# Replacements in a nanobody designed against a pentapeptide repeat protein

The target was a pentapeptide repeat-containing protein from Aurantimonadaceae.

Target sequence: MNFNVRPLAEARPPHEFDFEGAVLRTLDFTGINFTSANLKRTDARKTIFARVNFRNADLTGADLRGADLTGARNLTIEQLQSAVIDETTRLPDYIDRSKLTLAAAG

Starting nanobody, numbered sequentially: QVQLQESGGGLVQAGGSLRLSCAASGNIFSGRSMGWYRQAPGKEREFVAAISWSGNTVYADSVKGRFTISRDNAKNTVYLQMNSLKPEDTAVYYCASGTPRYWGQGTQVTVSS

Backbone model:
Amino acid sequence: MNFNVRPLAEARPPHEFDFEGAVLRTLDFTGINFTSANLKRTDARKTIFARVNFRNADLTGADLRGADLTGARNLTIEQLQSAVIDETTRLPDYIDRSKLTLAAAG
Amino acid sequence: QVQLQESGGGLVQAGGSLRLSCAASGNIFSGRSMGWYRQAPGKEREFVAAISWSGNTVYADSVKGRFTISRDNAKNTVYLQMNSLKPEDTAVYYCASGTPRYWGQGTQVTVSS
Repeated sequence: MNFNVRPLAEARPPHEFDFEGAVLRTLDFTGINFTSANLKRTDARKTIFARVNFRNADLTGADLRGADLTGARNLTIEQLQSAVIDETTRLPDYIDRSKLTLAAAG
Repeated sequence: QVQLQESGGGLVQAGGSLRLSCAASGNIFSGRSMGWYRQAPGKEREFVAAISWSGNTVYADSVKGRFTISRDNAKNTVYLQMNSLKPEDTAVYYCASGTPRYWGQGTQVTVSS
């Protein structure tokens, strides 16, 4: 039995919203604050994320094909590269699409 | 069997109020965000509100200032206080744990003009 539990309070970043593996297809999250949200491996195809704040959110493996990210805030190239996107994914204006690898057609 | 149970829906005149409740089993409530969604006939299900375990809240723009989400962690229950109701709020309201992975059965809210 391991009793080495110190320090715990500083080691864990909070997950305000934990959606890992969830099916979010076609839901409308316009304007939601997803700071530090766990969105890993979500099925977020055609999900509306307009004006969503993605600061420190984890999008690893999230399927964003057809998703609407227009006006999304604090979204980075690194976050998008960790996710699945294609030509139908709508991106905020500050994202240089030429720096992204899109999902290949079947 | 039943992991989420909504209640409190009904018929109300425009401008009125309703309070929805959602009782959840502890395994899908503890440490998780909870949310309310709604679906009107012929429309896609839309997000209404969510509350994190720590009490942070987010709302769809269409309900800000009129709806308040809250939770009682000791009772594994989440609430939606709906004020200043409008006919466009008419829908089946669903409670969900963290994500729409676990849904309740839904409770009908009908707002007459």

All structures were predicted, and changes in binding were estimated from them by computation rather than measured.

## 1. S52L and S54G

Replacing two CDR2 serines together, S52L and S54G, gave a far poorer predicted binder than the starting design, which remained the baseline. Both serines had hydrogen-bonded to target E16, and S52 had also rested against target F17. The variant could not be placed reliably on the target. Losing both hydroxyls beside a carboxylate was a plausible cause, although the added bulk of leucine could also have contributed.

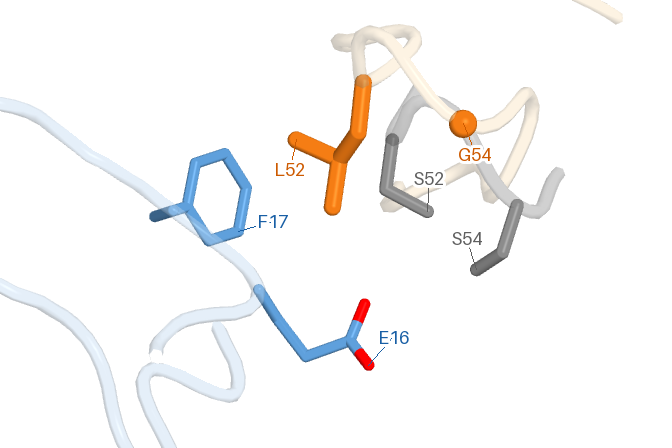
S52L and S54G beside target E16 and F17, with old side chains in gray, new ones in orange and target residues in blue. Each close-up shows one of several predicted models, with close polar atoms joined by dashes; some don't hold up in repeat predictions, and the text doesn't count them.

## 2. T99V

T99V, in CDR3, was predicted to be damaging and was not kept. Threonine had grazed target D18 and F19, whereas valine, similar in shape but lacking the hydroxyl, grazed target E20 and A22. These marginal contacts did not explain the loss.

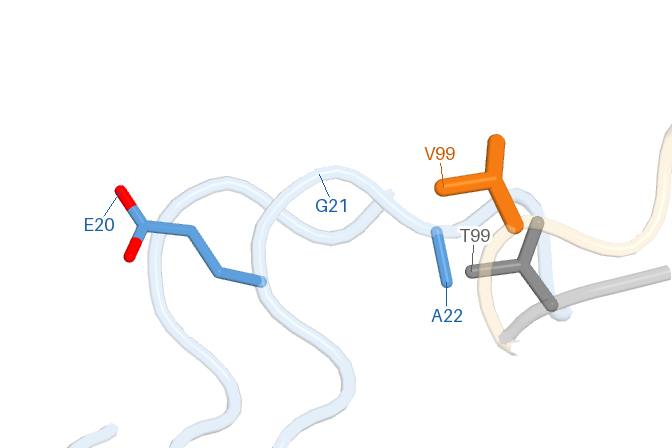
T99V near target E20, G21 and A22, with the old binder superimposed on the new pose.

## 3. T99M and R101T

The CDR3 pair T99M and R101T produced a poorer predicted binder, leaving the baseline unchanged. T99 had lightly touched target D18 and F19, as had R101 with target G21. The variant had no dependable pose, and the effects of lengthening one side chain and removing the other's charge could not be separated.

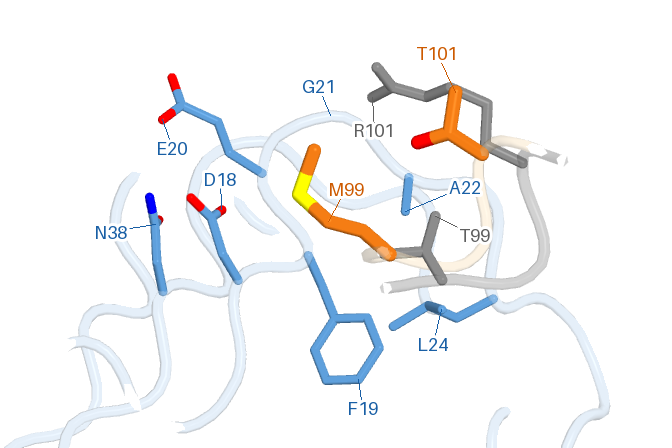
T99M and R101T superimposed on the earlier pose, near target residues including D18, F19 and G21.

## 4. S52T

In the starting design, S52T was predicted to be damaging and was dropped. Serine had hydrogen-bonded to target E16 and lain against target F17. Threonine retained a hydroxyl while adding a methyl group, but its placement on the target was too uncertain to reveal why it fared worse.

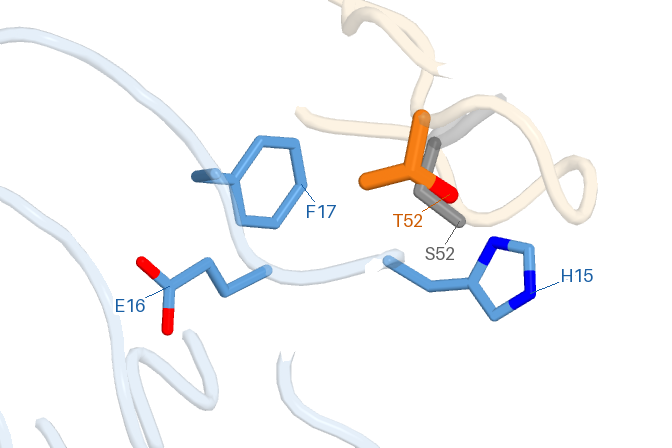
S52T beside target H15, E16 and F17.

## 5. S52A and P100L

Combining S52A in CDR2 with P100L in CDR3 yielded a better predicted binder, which became the baseline. Alanine gave up the hydrogen bond to target E16 but stayed against E16 and F17. Proline had made no consistent contact, whereas leucine reached target F19 and L24.

In the binder's framework, Y37 gained contact with target F29, and F47 formed a main-chain hydrogen bond with target D28, although binder E46 also brought a like charge near D28. The new hydrophobic packing may have outweighed the lost side-chain bond, but neither replacement was tested alone.

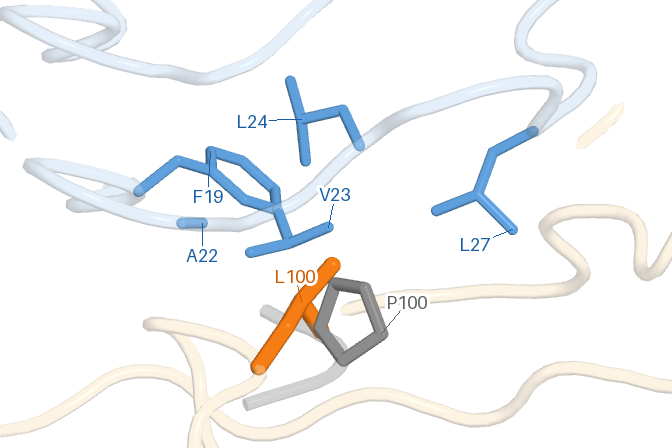
P100L beside target F19, A22, V23, L24 and L27.

## 6. L100T

L100T was predicted to be damaging, so leucine was retained. Its packing against target F19 and L24 disappeared, and threonine found no steady partner. Binder A52 also lost contact with target E16, while binder R101 gained contact with target V23. A shorter, more polar side chain appeared ill suited to this hydrophobic patch.

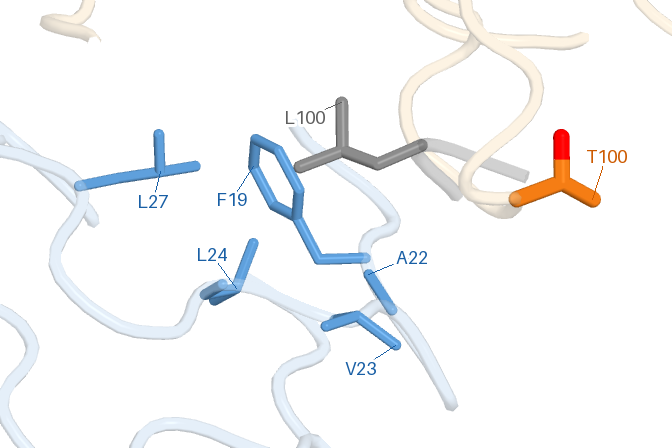
L100T with target F19, L24 and their neighbors.

## 7. T99W

A tryptophan in CDR3, T99W, made a poorer predicted binder and was not carried forward. Threonine had skimmed target D18 and A22, and the much larger indole only skimmed target D18 and E20. The extra bulk brought no substantial packing, but the contacts left the penalty unexplained.

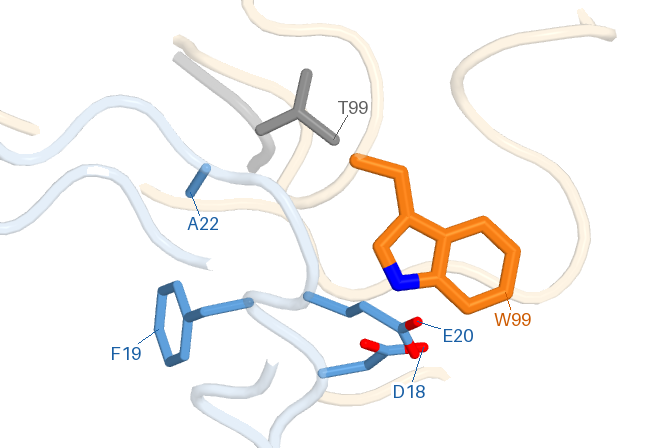
T99W near target D18, F19, E20 and A22.

## 8. I51P

The CDR2 replacement I51P was predicted to be advantageous and joined the baseline. Both isoleucine and proline merely brushed target F17, and the changes lay elsewhere. Binder W53 settled against target E16 and formed a main-chain hydrogen bond with it, and binder S54 added a bond to E16 from its backbone. Meanwhile, binder N56 lost its hydrogen bond and packing with target E16, and binder S33 lost contact with target F17. Because proline restricts the backbone, it may have favored a loop shape that gripped E16 better.

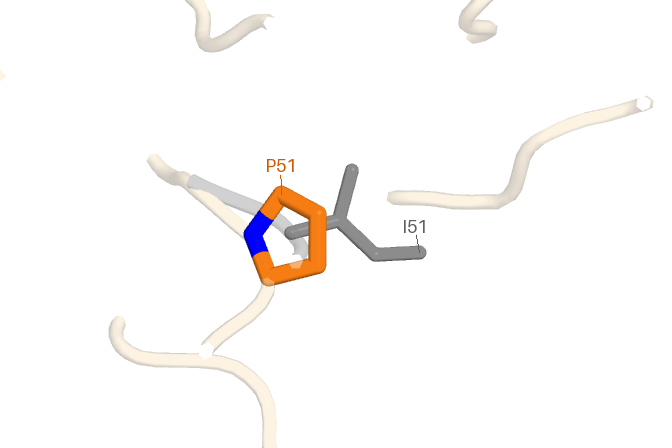
I51P with the old binder superimposed on the new pose and no target residue close enough to be drawn.

## 9. L100R

L100R was predicted to be severely damaging and was discarded. Leucine's contacts with target F19 and L24 vanished, and arginine made no lasting ones, although binder R101 gained contact with target V23. Together with L100T, this suggested that the patch favored a nonpolar partner and accommodated a charged one especially poorly.

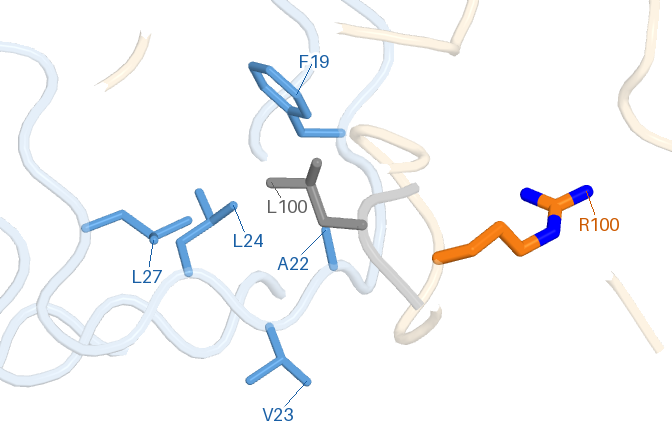
L100R beside target F19, A22, V23, L24 and L27.

## 10. R32K

R32K, in CDR1, was predicted to be tolerated with no clear gain, and arginine stayed. Lysine preserved the salt bridge with target D18, lay against that residue and hydrogen-bonded to the backbone of target E20. Binder T99 and R101 gained interactions with target V23, while binder S54 lost its backbone bond to target E16. Either positive side chain appeared adequate beside the aspartate.

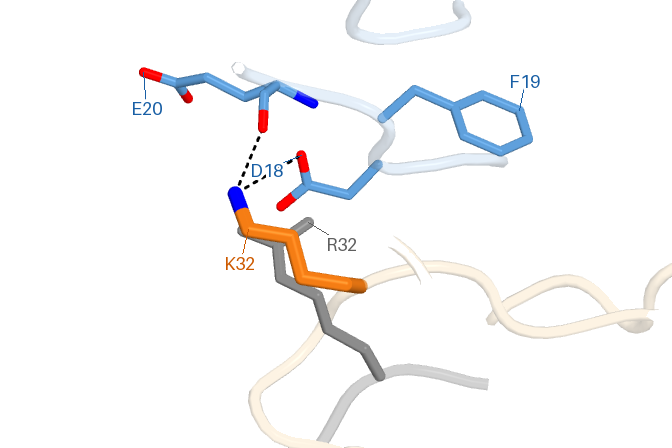
R32K with target D18, F19 and E20.

## 11. V58T

Predicted binding was essentially unchanged by V58T in CDR2, and the baseline kept valine. Both side chains rested against target F17 and I32, and the variant added a main-chain bond between binder T99 and target V23. Their shared branched shape probably preserved the fit despite threonine's hydroxyl.

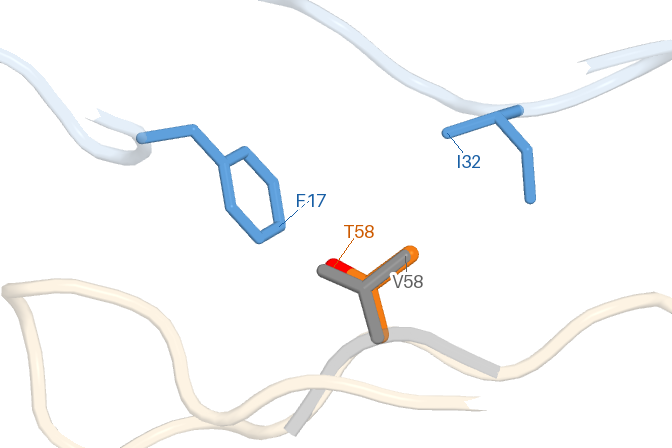
V58T beside target F17 and I32.

## 12. S54H and T99A

S54H and T99A together were predicted to be tolerated, but did not displace the baseline. Serine had hydrogen-bonded to target E16 through both backbone and side chain, whereas histidine made no persistent contact. At position 99, threonine's glancing contacts with target A22 and V23 gave way to alanine nestled against A22, with a main-chain bond to V23. A gain in CDR3 may have offset a loss in CDR2, although neither was isolated.

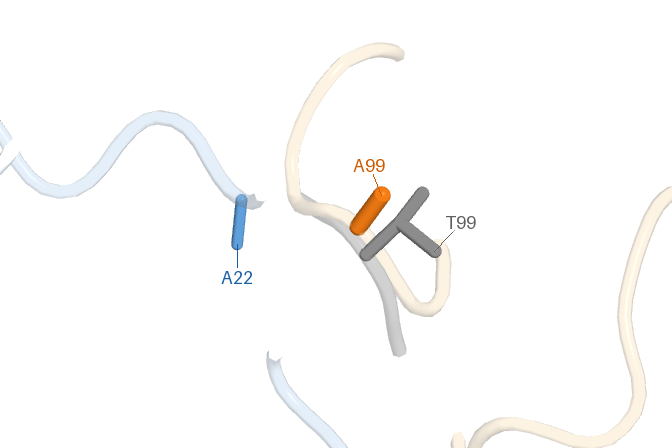
T99A beside target A22.

## 13. L100V

The L100V variant was neither a better nor a poorer predicted binder, and leucine remained. Valine maintained contact with target F19 and L24 and added A22, while binder T99 and R101 engaged target V23. Since the similarly shaped threonine had fared worse on an earlier baseline, hydrophobicity seemed to matter more here than length.

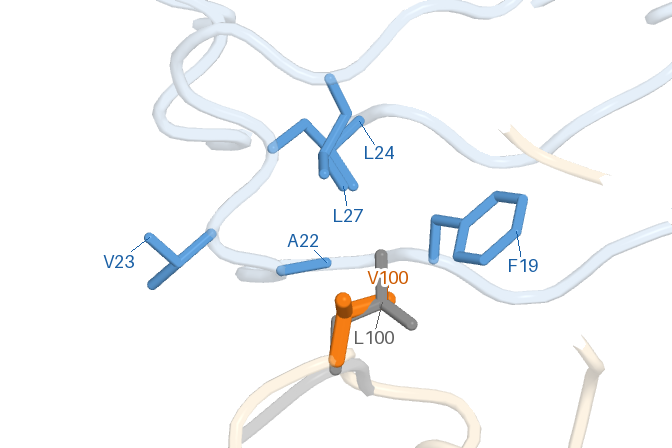
L100V with target F19, A22, L24 and their neighbors.

## 14. W53Y

W53Y, in CDR2, was predicted to be neutral and was not adopted. Like tryptophan, tyrosine lay against target E16 and formed a main-chain hydrogen bond with it. That bond used no side-chain atoms, and the smaller aromatic ring apparently supplied enough packing.

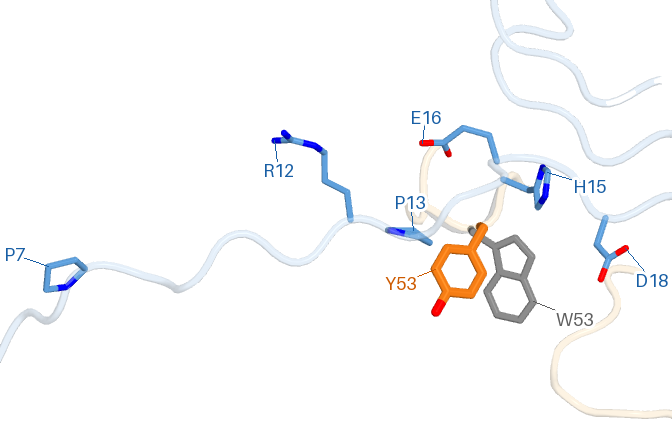
W53Y near target residues including P13, H15 and E16.

## 15. A52T

A52T gave a better predicted binder and entered the baseline. Alanine had only rested against target E16, whereas threonine also hydrogen-bonded to it and reached target F17. Binder F47 gained contact with target F17 too, although binder L100 lost contact with target L24.

The hydroxyl and methyl plausibly suited the adjacent carboxylate and aromatic ring. Yet threonine had been predicted to be damaging in trial 4, where it replaced serine in a design lacking P51 and L100. Its value may therefore have depended on the surrounding loop or the overall pose.

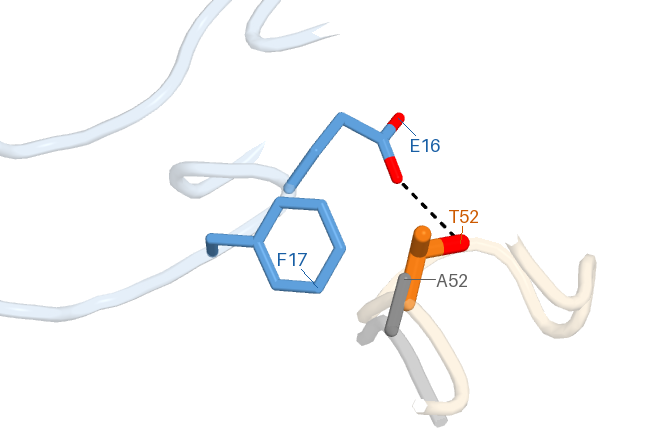
A52T beside target E16 and F17.

## 16. T52H

T52H produced a far poorer predicted binder and was rejected. Histidine still touched target E16 but lost threonine's hydrogen bond to it and the contact with target F17. The hydrogen bonds from binder W53 and S54 to target E16 also disappeared. Gains between binder E44 and target I48, and between binder L100 and target L24, did not compensate. The larger ring probably pushed CDR2 out of its bonding arrangement.

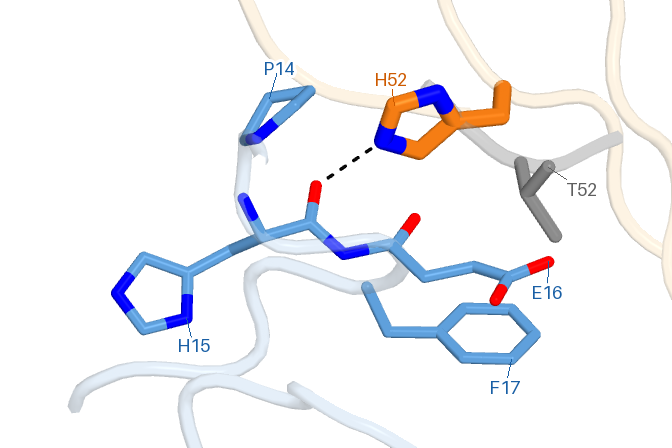
T52H with target P14, H15, E16 and F17.

## The final design and the target's preferences

The best design came from trial 15 and was a far better predicted binder than the start, with a confidently modelled interface. It carried I51P, S52T (reached through alanine) and P100L.

Final sequence: QVQLQESGGGLVQAGGSLRLSCAASGNIFSGRSMGWYRQAPGKEREFVAAPTWSGNTVYADSVKGRFTISRDNAKNTVYLQMNSLKPEDTAVYYCASGTLRYWGQGTQVTVSS

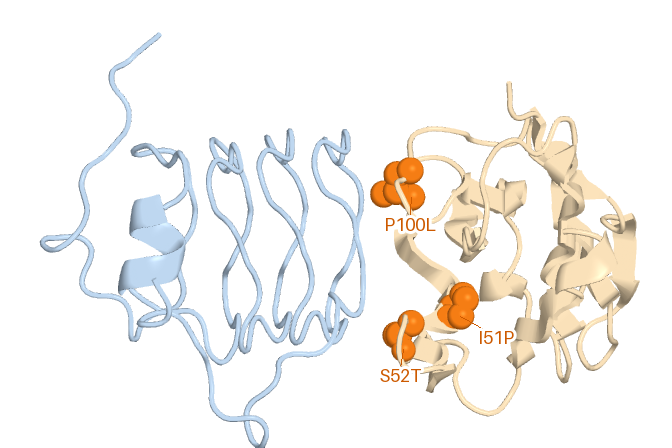
The final complex, with the target in pale blue, the binder in pale orange and side chains that differ from the start as orange spheres.

The predictions favored a binder that surrounded target E16 with hydrogen bonds and covered the nearby hydrophobic loop residues. In CDR2, this meant proline at 51, a small hydroxyl-bearing threonine at 52 in that setting, an aromatic residue at 53 and serine at 54. Binder A50 and V58 lay against target F17, with threonine also accepted at 58. Position 100 favored an aliphatic side chain, leucine or valine, against target F19, while position 32 accepted either arginine or lysine near target D18.

The framework supplied much of the remaining modelled interface, although its preferences were untested. Binder Y37, F47 and W103 together covered target F17, L27, F29 and I32. Binder R45 and F47 formed main-chain bonds with target D28, and binder E44 hydrogen-bonded to target T26.

The predictions disfavored polar or charged residues at binder position 100, valine or tryptophan at 99, and bulky residues at 52, particularly when the hydrogen bonds from CDR2 to target E16 were lost.